# Reading mutations in a minibinder against ribosomal protein eS24

The target is small ribosomal subunit protein eS24 from the TACK group of archaea, possibly just one domain of it.

Target sequence: MKVNIISKEQNPLLKRREVKFCVDHSDMGGTPSRVQVSKQLASMLSAKSELVFVKNMTTKTGSMSANGEATVYDTMEQAKLMEPQHVLDRNKAPEKPEESKAPEEQPKEETSEEA

Starting design, a 94-residue minibinder: GPSYEDRFMDLLRRLIEMSGRNRDFFQAGYDAMMEFMEEFEAARESEDEEYRREYMRRYEAFANFLLDEFEKEMERQGDDNREIYRLIREFRRQ

A model of the two together, with the target as the first chain:
Amino acid sequence: MKVNIISKEQNPLLKRREVKFCVDHSDMGGTPSRVQVSKQLASMLSAKSELVFVKNMTTKTGSMSANGEATVYDTMEQAKLMEPQHVLDRNKAPEKPEESKAPEEQPKEETSEEA
Amino acid sequence: GPSYEDRFMDLLRRLIEMSGRNRDFFQAGYDAMMEFMEEFEAARESEDEEYRREYMRRYEAFANFLLDEFEKEMERQGDDNREIYRLIREFRRQ
Repeated sequence: MKVNIISKEQNPLLKRREVKFCVDHSDMGGTPSRVQVSKQLASMLSAKSELVFVKNMTTKTGSMSANGEATVYDTMEQAKLMEPQHVLDRNKAPEKPEESKAPEEQPKEETSEEA
Repeated sequence: GPSYEDRFMDLLRRLIEMSGRNRDFFQAGYDAMMEFMEEFEAARESEDEEYRREYMRRYEAFANFLLDEFEKEMERQGDDNREIYRLIREFRRQ
């Protein structure tokens, strides 16, 4: 997955950056998740991943790329004004550290005791 | 009478119509509230009264935030448009 930032604009009213980006996902089985993209954007923008919100992502017809928009808030207090709690909670879940979604192992089951 | 939401959106439309140098900033506030309403659509349309009350508390908090930011920006610019300040003050009293 390769993310390219197309533009960045500051929104001084909402105290956030508004980012347009493109994702090349030719090396993947499909469009990346919002969480995968938000973590990559956070790294590229030197921002905390919990403050980065992917607003939309649209796959170009016939290509392995997508265009999208994201917002990067200055503080969590600012994000809490604009984002519902369930979105904030979903966005905070770490993707890597302790194995998110530990209860759902279906992807790992494909090699279990074959029938 | 008209709801808090109707009065606030009407205020924003009036500010946009009368503000020369701050029109874009007020438009950004209008667009922000439209985004807020979309993000909270489930709560706004909930049959559960508690969720609807929480939505209204958050709507009012966000509206007050926007009005505070409008006044801060006008002060930063040295804009002393008395009519805009009066409209904001009158809205808050209601």

Structures are modelled, and every effect on binding is a computed judgement of the interface, not a measurement.

The binder sits on the target through helices 2 (positions 25 to 40 at the interface) and 3 (58 to 70). Its hydrophobic side chains meet two target patches, Leu13–Leu14 and Leu81–Pro84, while its glutamates pair with the target's Lys15, Arg16 and Lys55. Each mutant is made from the incumbent, the best design so far, and compared with it. Mutated residues are always the binder's.

## Mutant 1

Problem: Glutamate 35 forms salt bridges with target Arg16 and Lys55, and arginine 58 hydrogen-bonds to the target backbone at Lys80 and Glu83. What follows from glutamate 35 to tyrosine and arginine 58 to tryptophan?

Solution: The mutant badly underperforms in silico and has no reliable placement. The aromatics probably cannot replace the lost polar bonds.

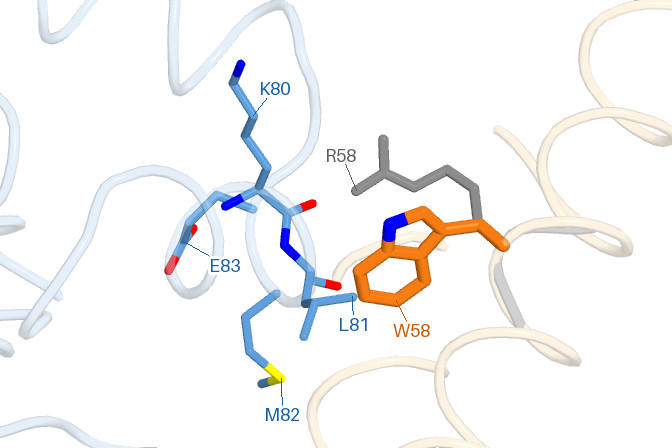
Arginine 58 to tryptophan near target Lys80–Glu83, overlaid on the earlier pose, with the old side chain gray, the new orange and the target blue. Dashes in these pictures mark polar contacts in a single prediction; some don't hold up in repeat predictions, and the text doesn't count them.

## Mutant 2

Problem: With the same contacts at stake, what about glutamate 35 to lysine and arginine 58 to methionine?

Solution: The predicted effect is strongly negative, and the pose is uncertain. Lysine may repel the target's basic residues, and methionine's side chain cannot donate hydrogen bonds.

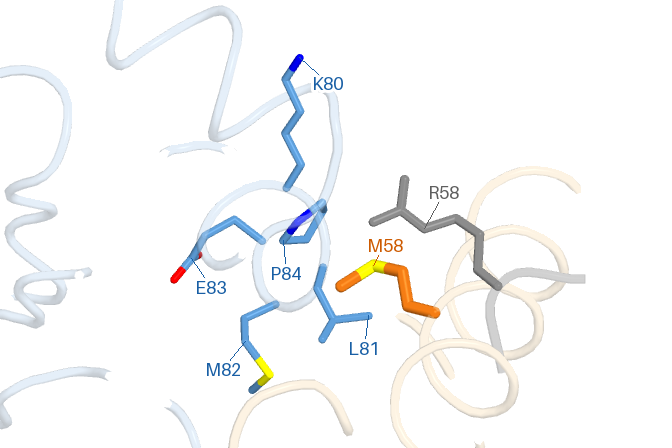
Arginine 58 to methionine near target Lys80–Pro84.

## Mutant 3

Problem: Alanine 32 touches target Leu14, and phenylalanine 65 rests on target Gln78 and Leu81. How do alanine 32 to phenylalanine and phenylalanine 65 to glycine fare?

Solution: They underperform severely in silico, with no dependable pose. One may crowd the interface while the other leaves a hollow.

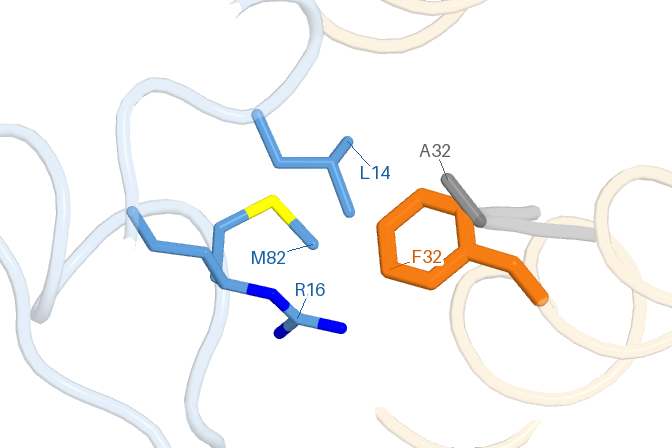
Alanine 32 to phenylalanine near target Leu14, Arg16 and Met82.

## Mutant 4

Problem: Glutamate 39 pairs with target Lys55, and leucine 66 touches target Leu13. What comes of glutamate 39 to methionine and leucine 66 to phenylalanine?

Solution: A large negative effect is predicted. Met39 lies against target Met82 and Pro84, and Phe66 against Leu13 and Leu14, but this packing may not repay the lost salt bridge.

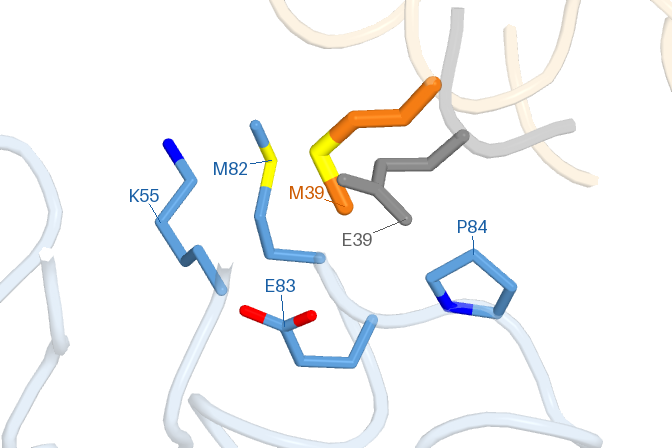
Glutamate 39 to methionine near target Lys55, Met82 and Pro84.

## Mutant 5

Problem: Phenylalanine 25 contacts target Leu13, which alanine 28 only grazes. Consider phenylalanine 25 to methionine, alanine 28 to lysine, alanine 32 to glutamate (by target Leu14) and glutamate 35 to leucine (by Arg16 and Lys55). What happens?

Solution: The mutant heavily underperforms in silico. Lys28 reaches target Leu13 as Met25 recedes, and Glu32 bonds to target Asn11 but nears the like-charged Glu18. Positions 35 and 39 both lose their salt bridges, a likely cost.

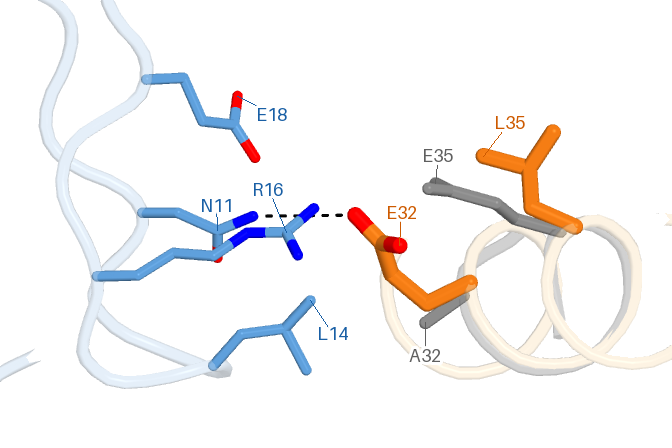
Alanine 32 to glutamate and glutamate 35 to leucine near target Asn11, Leu14, Arg16 and Glu18, with the old binder overlaid on the new pose.

## Mutant 6

Problem: What about glutamate 39 to aspartate, at the salt bridge to target Lys55, plus phenylalanine 65 to glycine, over target Gln78 and Leu81?

Solution: The predicted effect is sharply negative. Asp39 keeps the bridge but leaves target Pro84, and Gly65 makes no lasting contact. Lost packing is the likely cause.

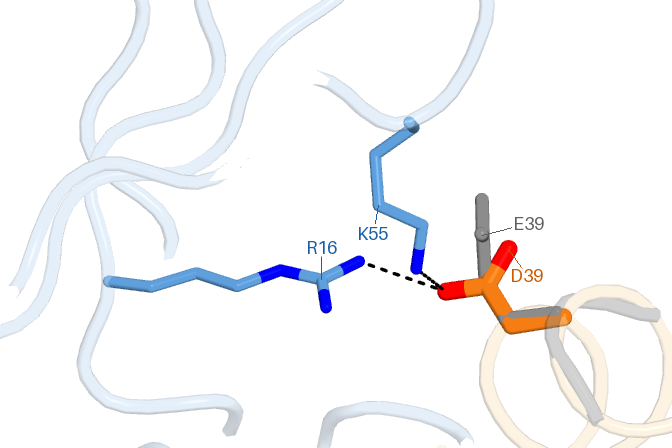
Glutamate 39 to aspartate near target Arg16 and Lys55, with the old binder overlaid on the new pose.

## Mutant 7

Problem: Phenylalanine 40 covers target Met82–Pro84. How does phenylalanine 40 to tyrosine fare with phenylalanine 65 to serine, over target Gln78 and Leu81?

Solution: In silico the pair underperforms by far, without a trustworthy pose. Shrinking position 65 is again a suspect.

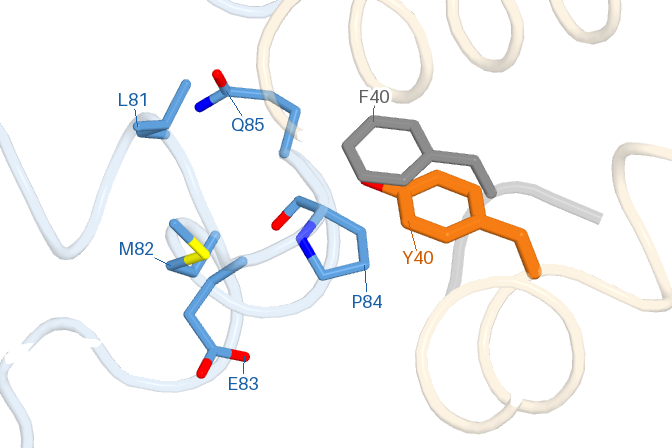
Phenylalanine 40 to tyrosine near target Leu81–Gln85.

## Mutant 8

Problem: Phenylalanine 62 spans target Leu14 and Met82. What if phenylalanine 62 to serine joins glutamate 35 to serine, glutamate 39 to aspartate and phenylalanine 40 to leucine, altering the contacts with target Arg16, Lys55 and Met82–Pro84?

Solution: The predicted effect is about neutral, and the incumbent stays. The binder shifts: Asp39 hydrogen-bonds to target Gln85 and His86, Ser62 to the target's Leu81 backbone, and Arg58 to Gln85. These bonds may offset the lost salt bridges and packing.

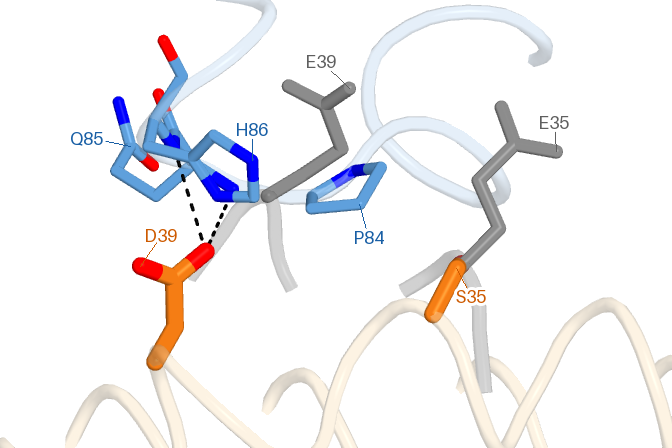
Glutamate 39 to aspartate and glutamate 35 to serine near target Pro84–His86, with the old binder overlaid on the new pose.

## Mutant 9

Problem: What follows from arginine 58 to asparagine, at the target's Lys80 and Glu83 backbone, with phenylalanine 62 to tyrosine, over target Leu14 and Met82?

Solution: The mutant greatly underperforms in silico, and its placement is unclear. Asparagine may be too short, and the added hydroxyl may suit that greasy patch poorly.

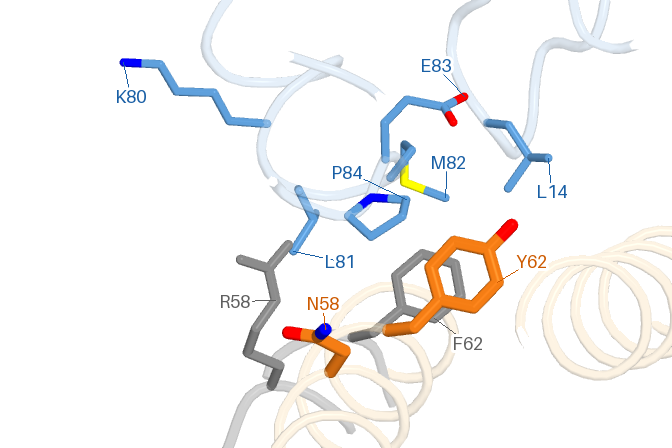
Phenylalanine 62 to tyrosine and arginine 58 to asparagine near target Leu14 and Lys80–Pro84.

## Mutant 10

Problem: Binder positions 66, 69 and 70 touch target Leu13, and glutamate 69 also pairs with target Lys15. What do leucine 66 to phenylalanine, glutamate 69 to serine and phenylalanine 70 to leucine do alongside arginine 58 to glycine, at the backbone bonds?

Solution: Their predicted effect is very negative, with no convincing pose. Helix 3 probably loses its hold on both target patches.

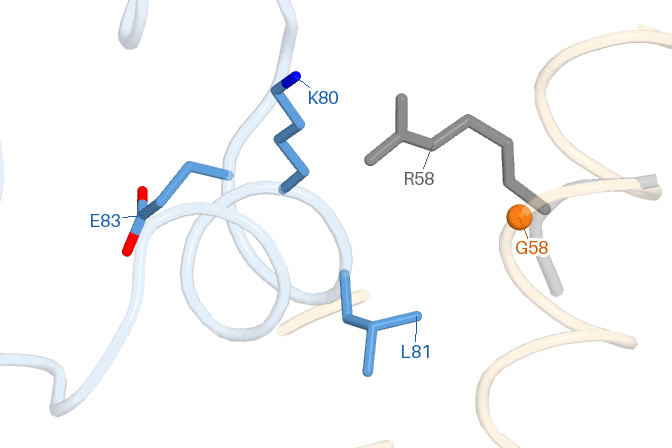
Arginine 58 to glycine near target Lys80, Leu81 and Glu83, overlaid on the earlier pose.

## Mutant 11

Problem: Take phenylalanine 40 to leucine, arginine 58 to methionine and phenylalanine 62 to tyrosine, all facing target Lys80–Pro84, plus glutamate 69 to glycine, by target Lys15. What results?

Solution: This mutant underperforms markedly in silico and cannot be placed reliably. Removing two polar anchors may explain it.

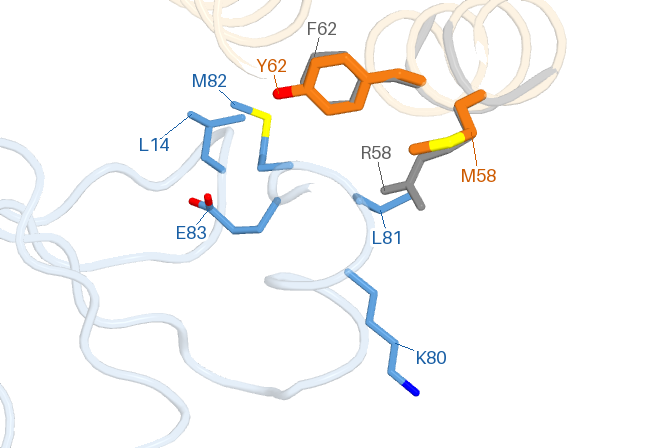
Arginine 58 to methionine and phenylalanine 62 to tyrosine near target Leu14 and Lys80–Glu83, overlaid on the earlier pose.

## Mutant 12

Problem: What about alanine 32 to valine (by target Leu14), glutamate 35 to aspartate and glutamate 39 to leucine (both paired with target Lys55), and arginine 58 to glutamine (at the backbone bonds)?

Solution: The prediction is strongly negative and the pose doubtful. One acid is shortened and two charges vanish, plausibly weakening the polar contacts.

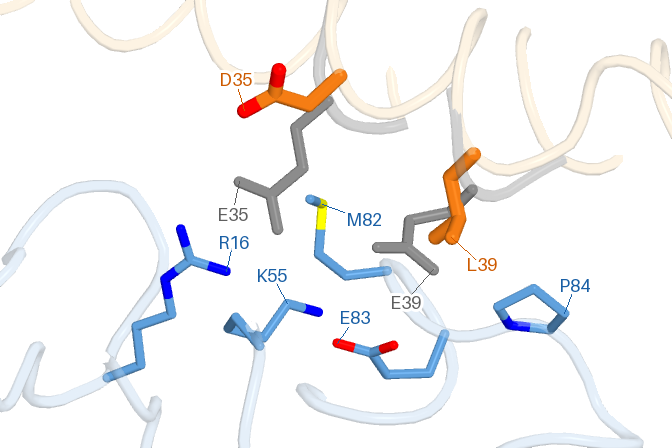
Glutamate 39 to leucine and glutamate 35 to aspartate near target Arg16, Lys55 and Met82–Pro84, overlaid on the earlier pose.

## Mutant 13

Problem: Phenylalanine 36 brushes target Leu81 and Met82. How does phenylalanine 36 to leucine fare with arginine 58 to glutamate (by target Lys80 and Glu83), phenylalanine 65 to methionine (Gln78, Leu81) and phenylalanine 70 to asparagine (Leu13)?

Solution: It underperforms badly in silico, with no settled pose. Three rings are gone, and Glu58 may repel target Glu83.

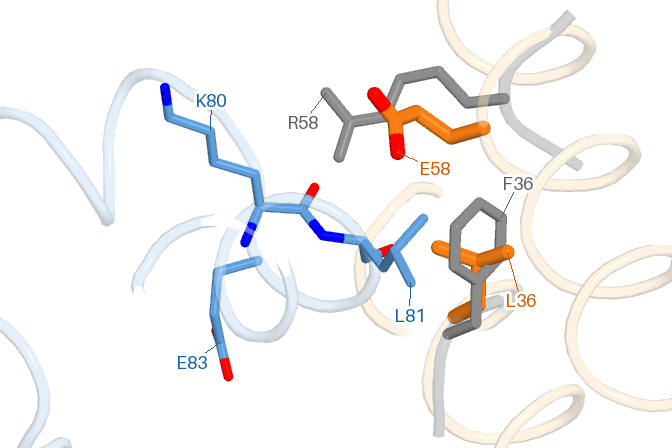
Arginine 58 to glutamate and phenylalanine 36 to leucine near target Lys80, Leu81 and Glu83, overlaid on the earlier pose.

## Mutant 14

Problem: What comes of alanine 28 to leucine, at the edge of target Leu13, and phenylalanine 65 to tyrosine, over target Gln78 and Leu81?

Solution: The mutant outperforms in silico and becomes the incumbent. Leu28 packs against target Pro12 and Leu13. Tyr65 keeps the ring's packing and adds hydrogen bonds to target Gln78 and the Leu13 backbone, linking the two patches. Either mutation, or both, could be responsible.

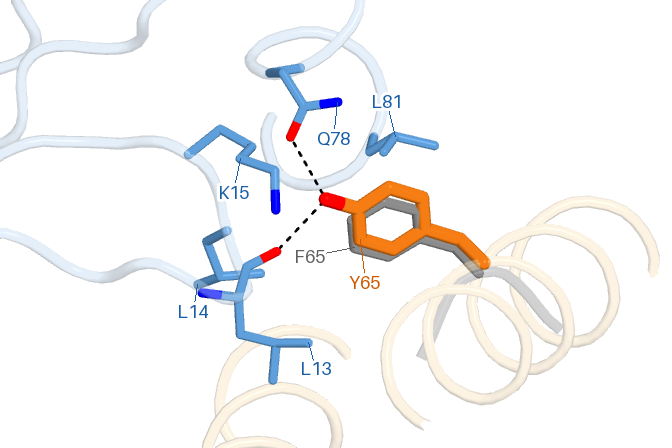
Phenylalanine 65 to tyrosine near target Leu13, Gln78 and Leu81.

## Mutant 15

Problem: What about leucine 66 to asparagine and glutamate 69 to isoleucine, where both old residues touch target Leu13 and the glutamate pairs with Lys15?

Solution: The predicted effect is heavily negative. Both still touch target Leu13, but the salt bridge is gone, and polar asparagine probably suits a leucine neighbor poorly.

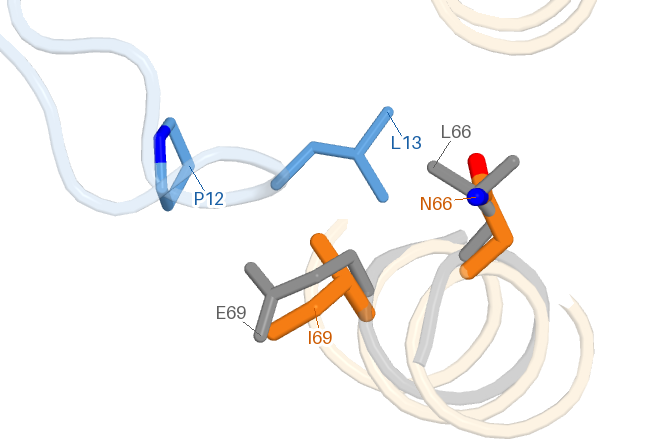
Glutamate 69 to isoleucine and leucine 66 to asparagine near target Pro12 and Leu13, with the old binder overlaid on the new pose.

## Mutant 16

Problem: Consider phenylalanine 40 to histidine (over target Met82–Pro84) and leucine 66 to isoleucine (on target Leu13), with glutamate 47 to aspartate and glutamate 90 to aspartate, neither in steady contact. What happens?

Solution: The predicted effect is positive, and all four are carried into the new incumbent. His40 still touches target Pro84 and hydrogen-bonds to the Met82 backbone, Ile66 stays on target Leu13, and Arg58 adds a bond to the target's Leu81 backbone. The new bonds plausibly help, though no mutation is isolated.

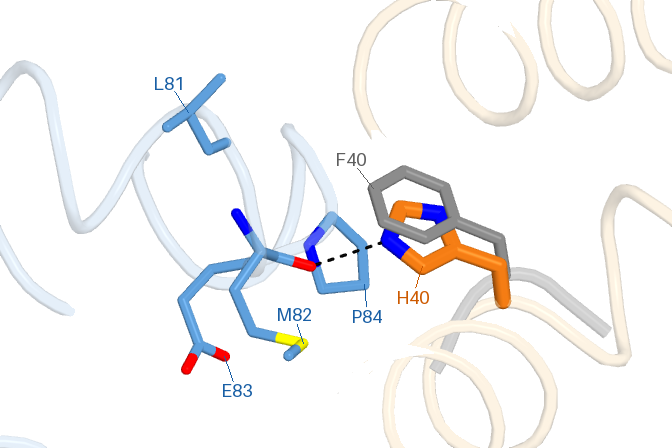
Phenylalanine 40 to histidine near target Leu81–Pro84.

## Mutant 17

Problem: Arginine 58 now bonds to the target backbone at Lys80, Leu81 and Glu83, and phenylalanine 62 touches target Leu14, Leu81 and Met82. How do arginine 58 to phenylalanine and phenylalanine 62 to isoleucine fare?

Solution: They underperform in silico. Phe58 lies along target Leu81–Pro84, while Ile62 hardly reaches Leu81. The new packing apparently cannot replace the backbone bonds and the central ring.

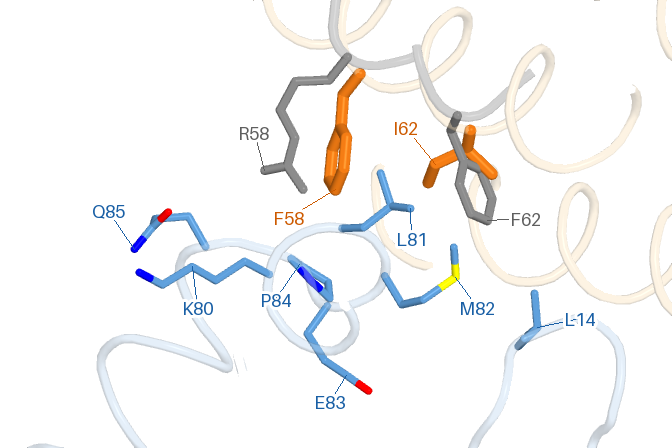
Arginine 58 to phenylalanine and phenylalanine 62 to isoleucine near target Leu14 and Lys80–Gln85.

## What the target wants

The best design is mutant 16, which includes the mutations of mutant 14. It far outperforms the start in silico, with a confidently modelled interface.

Final sequence: GPSYEDRFMDLLRRLIEMSGRNRDFFQLGYDAMMEFMEEHEAARESDDEEYRREYMRRYEAFANYILDEFEKEMERQGDDNREIYRLIRDFRRQ

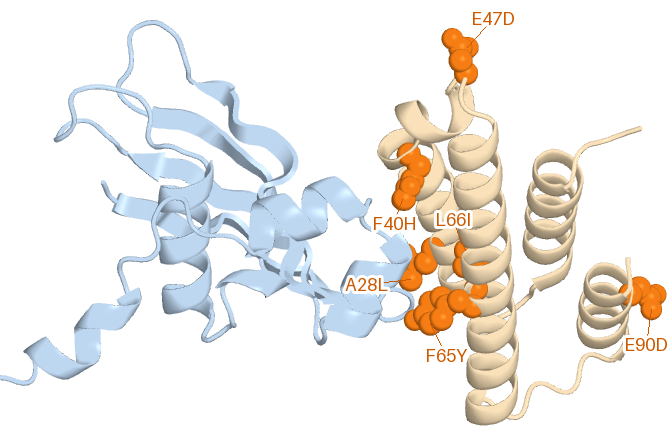
The final complex, with the target pale blue, the binder pale orange and the side chains that differ from the start as orange spheres.

Mutations always came in groups, so preferences at single positions are inferences. The predictions favor hydrophobic cover for the target's Pro12–Leu14 from the binder's Phe25, Leu28, Ala32, Ile66 and Phe70, with Phe36 and Phe62 against target Met82. They favor rings that also hydrogen-bond at binder positions 40 (histidine) and 65 (tyrosine), and arginine at 58 to grip the target backbone. In this pose, they favor glutamates at 35, 39 and 69, facing target Arg16, Lys55 and Lys15.

The predictions argue against replacing Arg58, shrinking position 65, enlarging position 32 or trading the glutamates for hydrophobic residues. The one mutant that gave up salt bridges and held level did so in a shifted pose with new hydrogen bonds.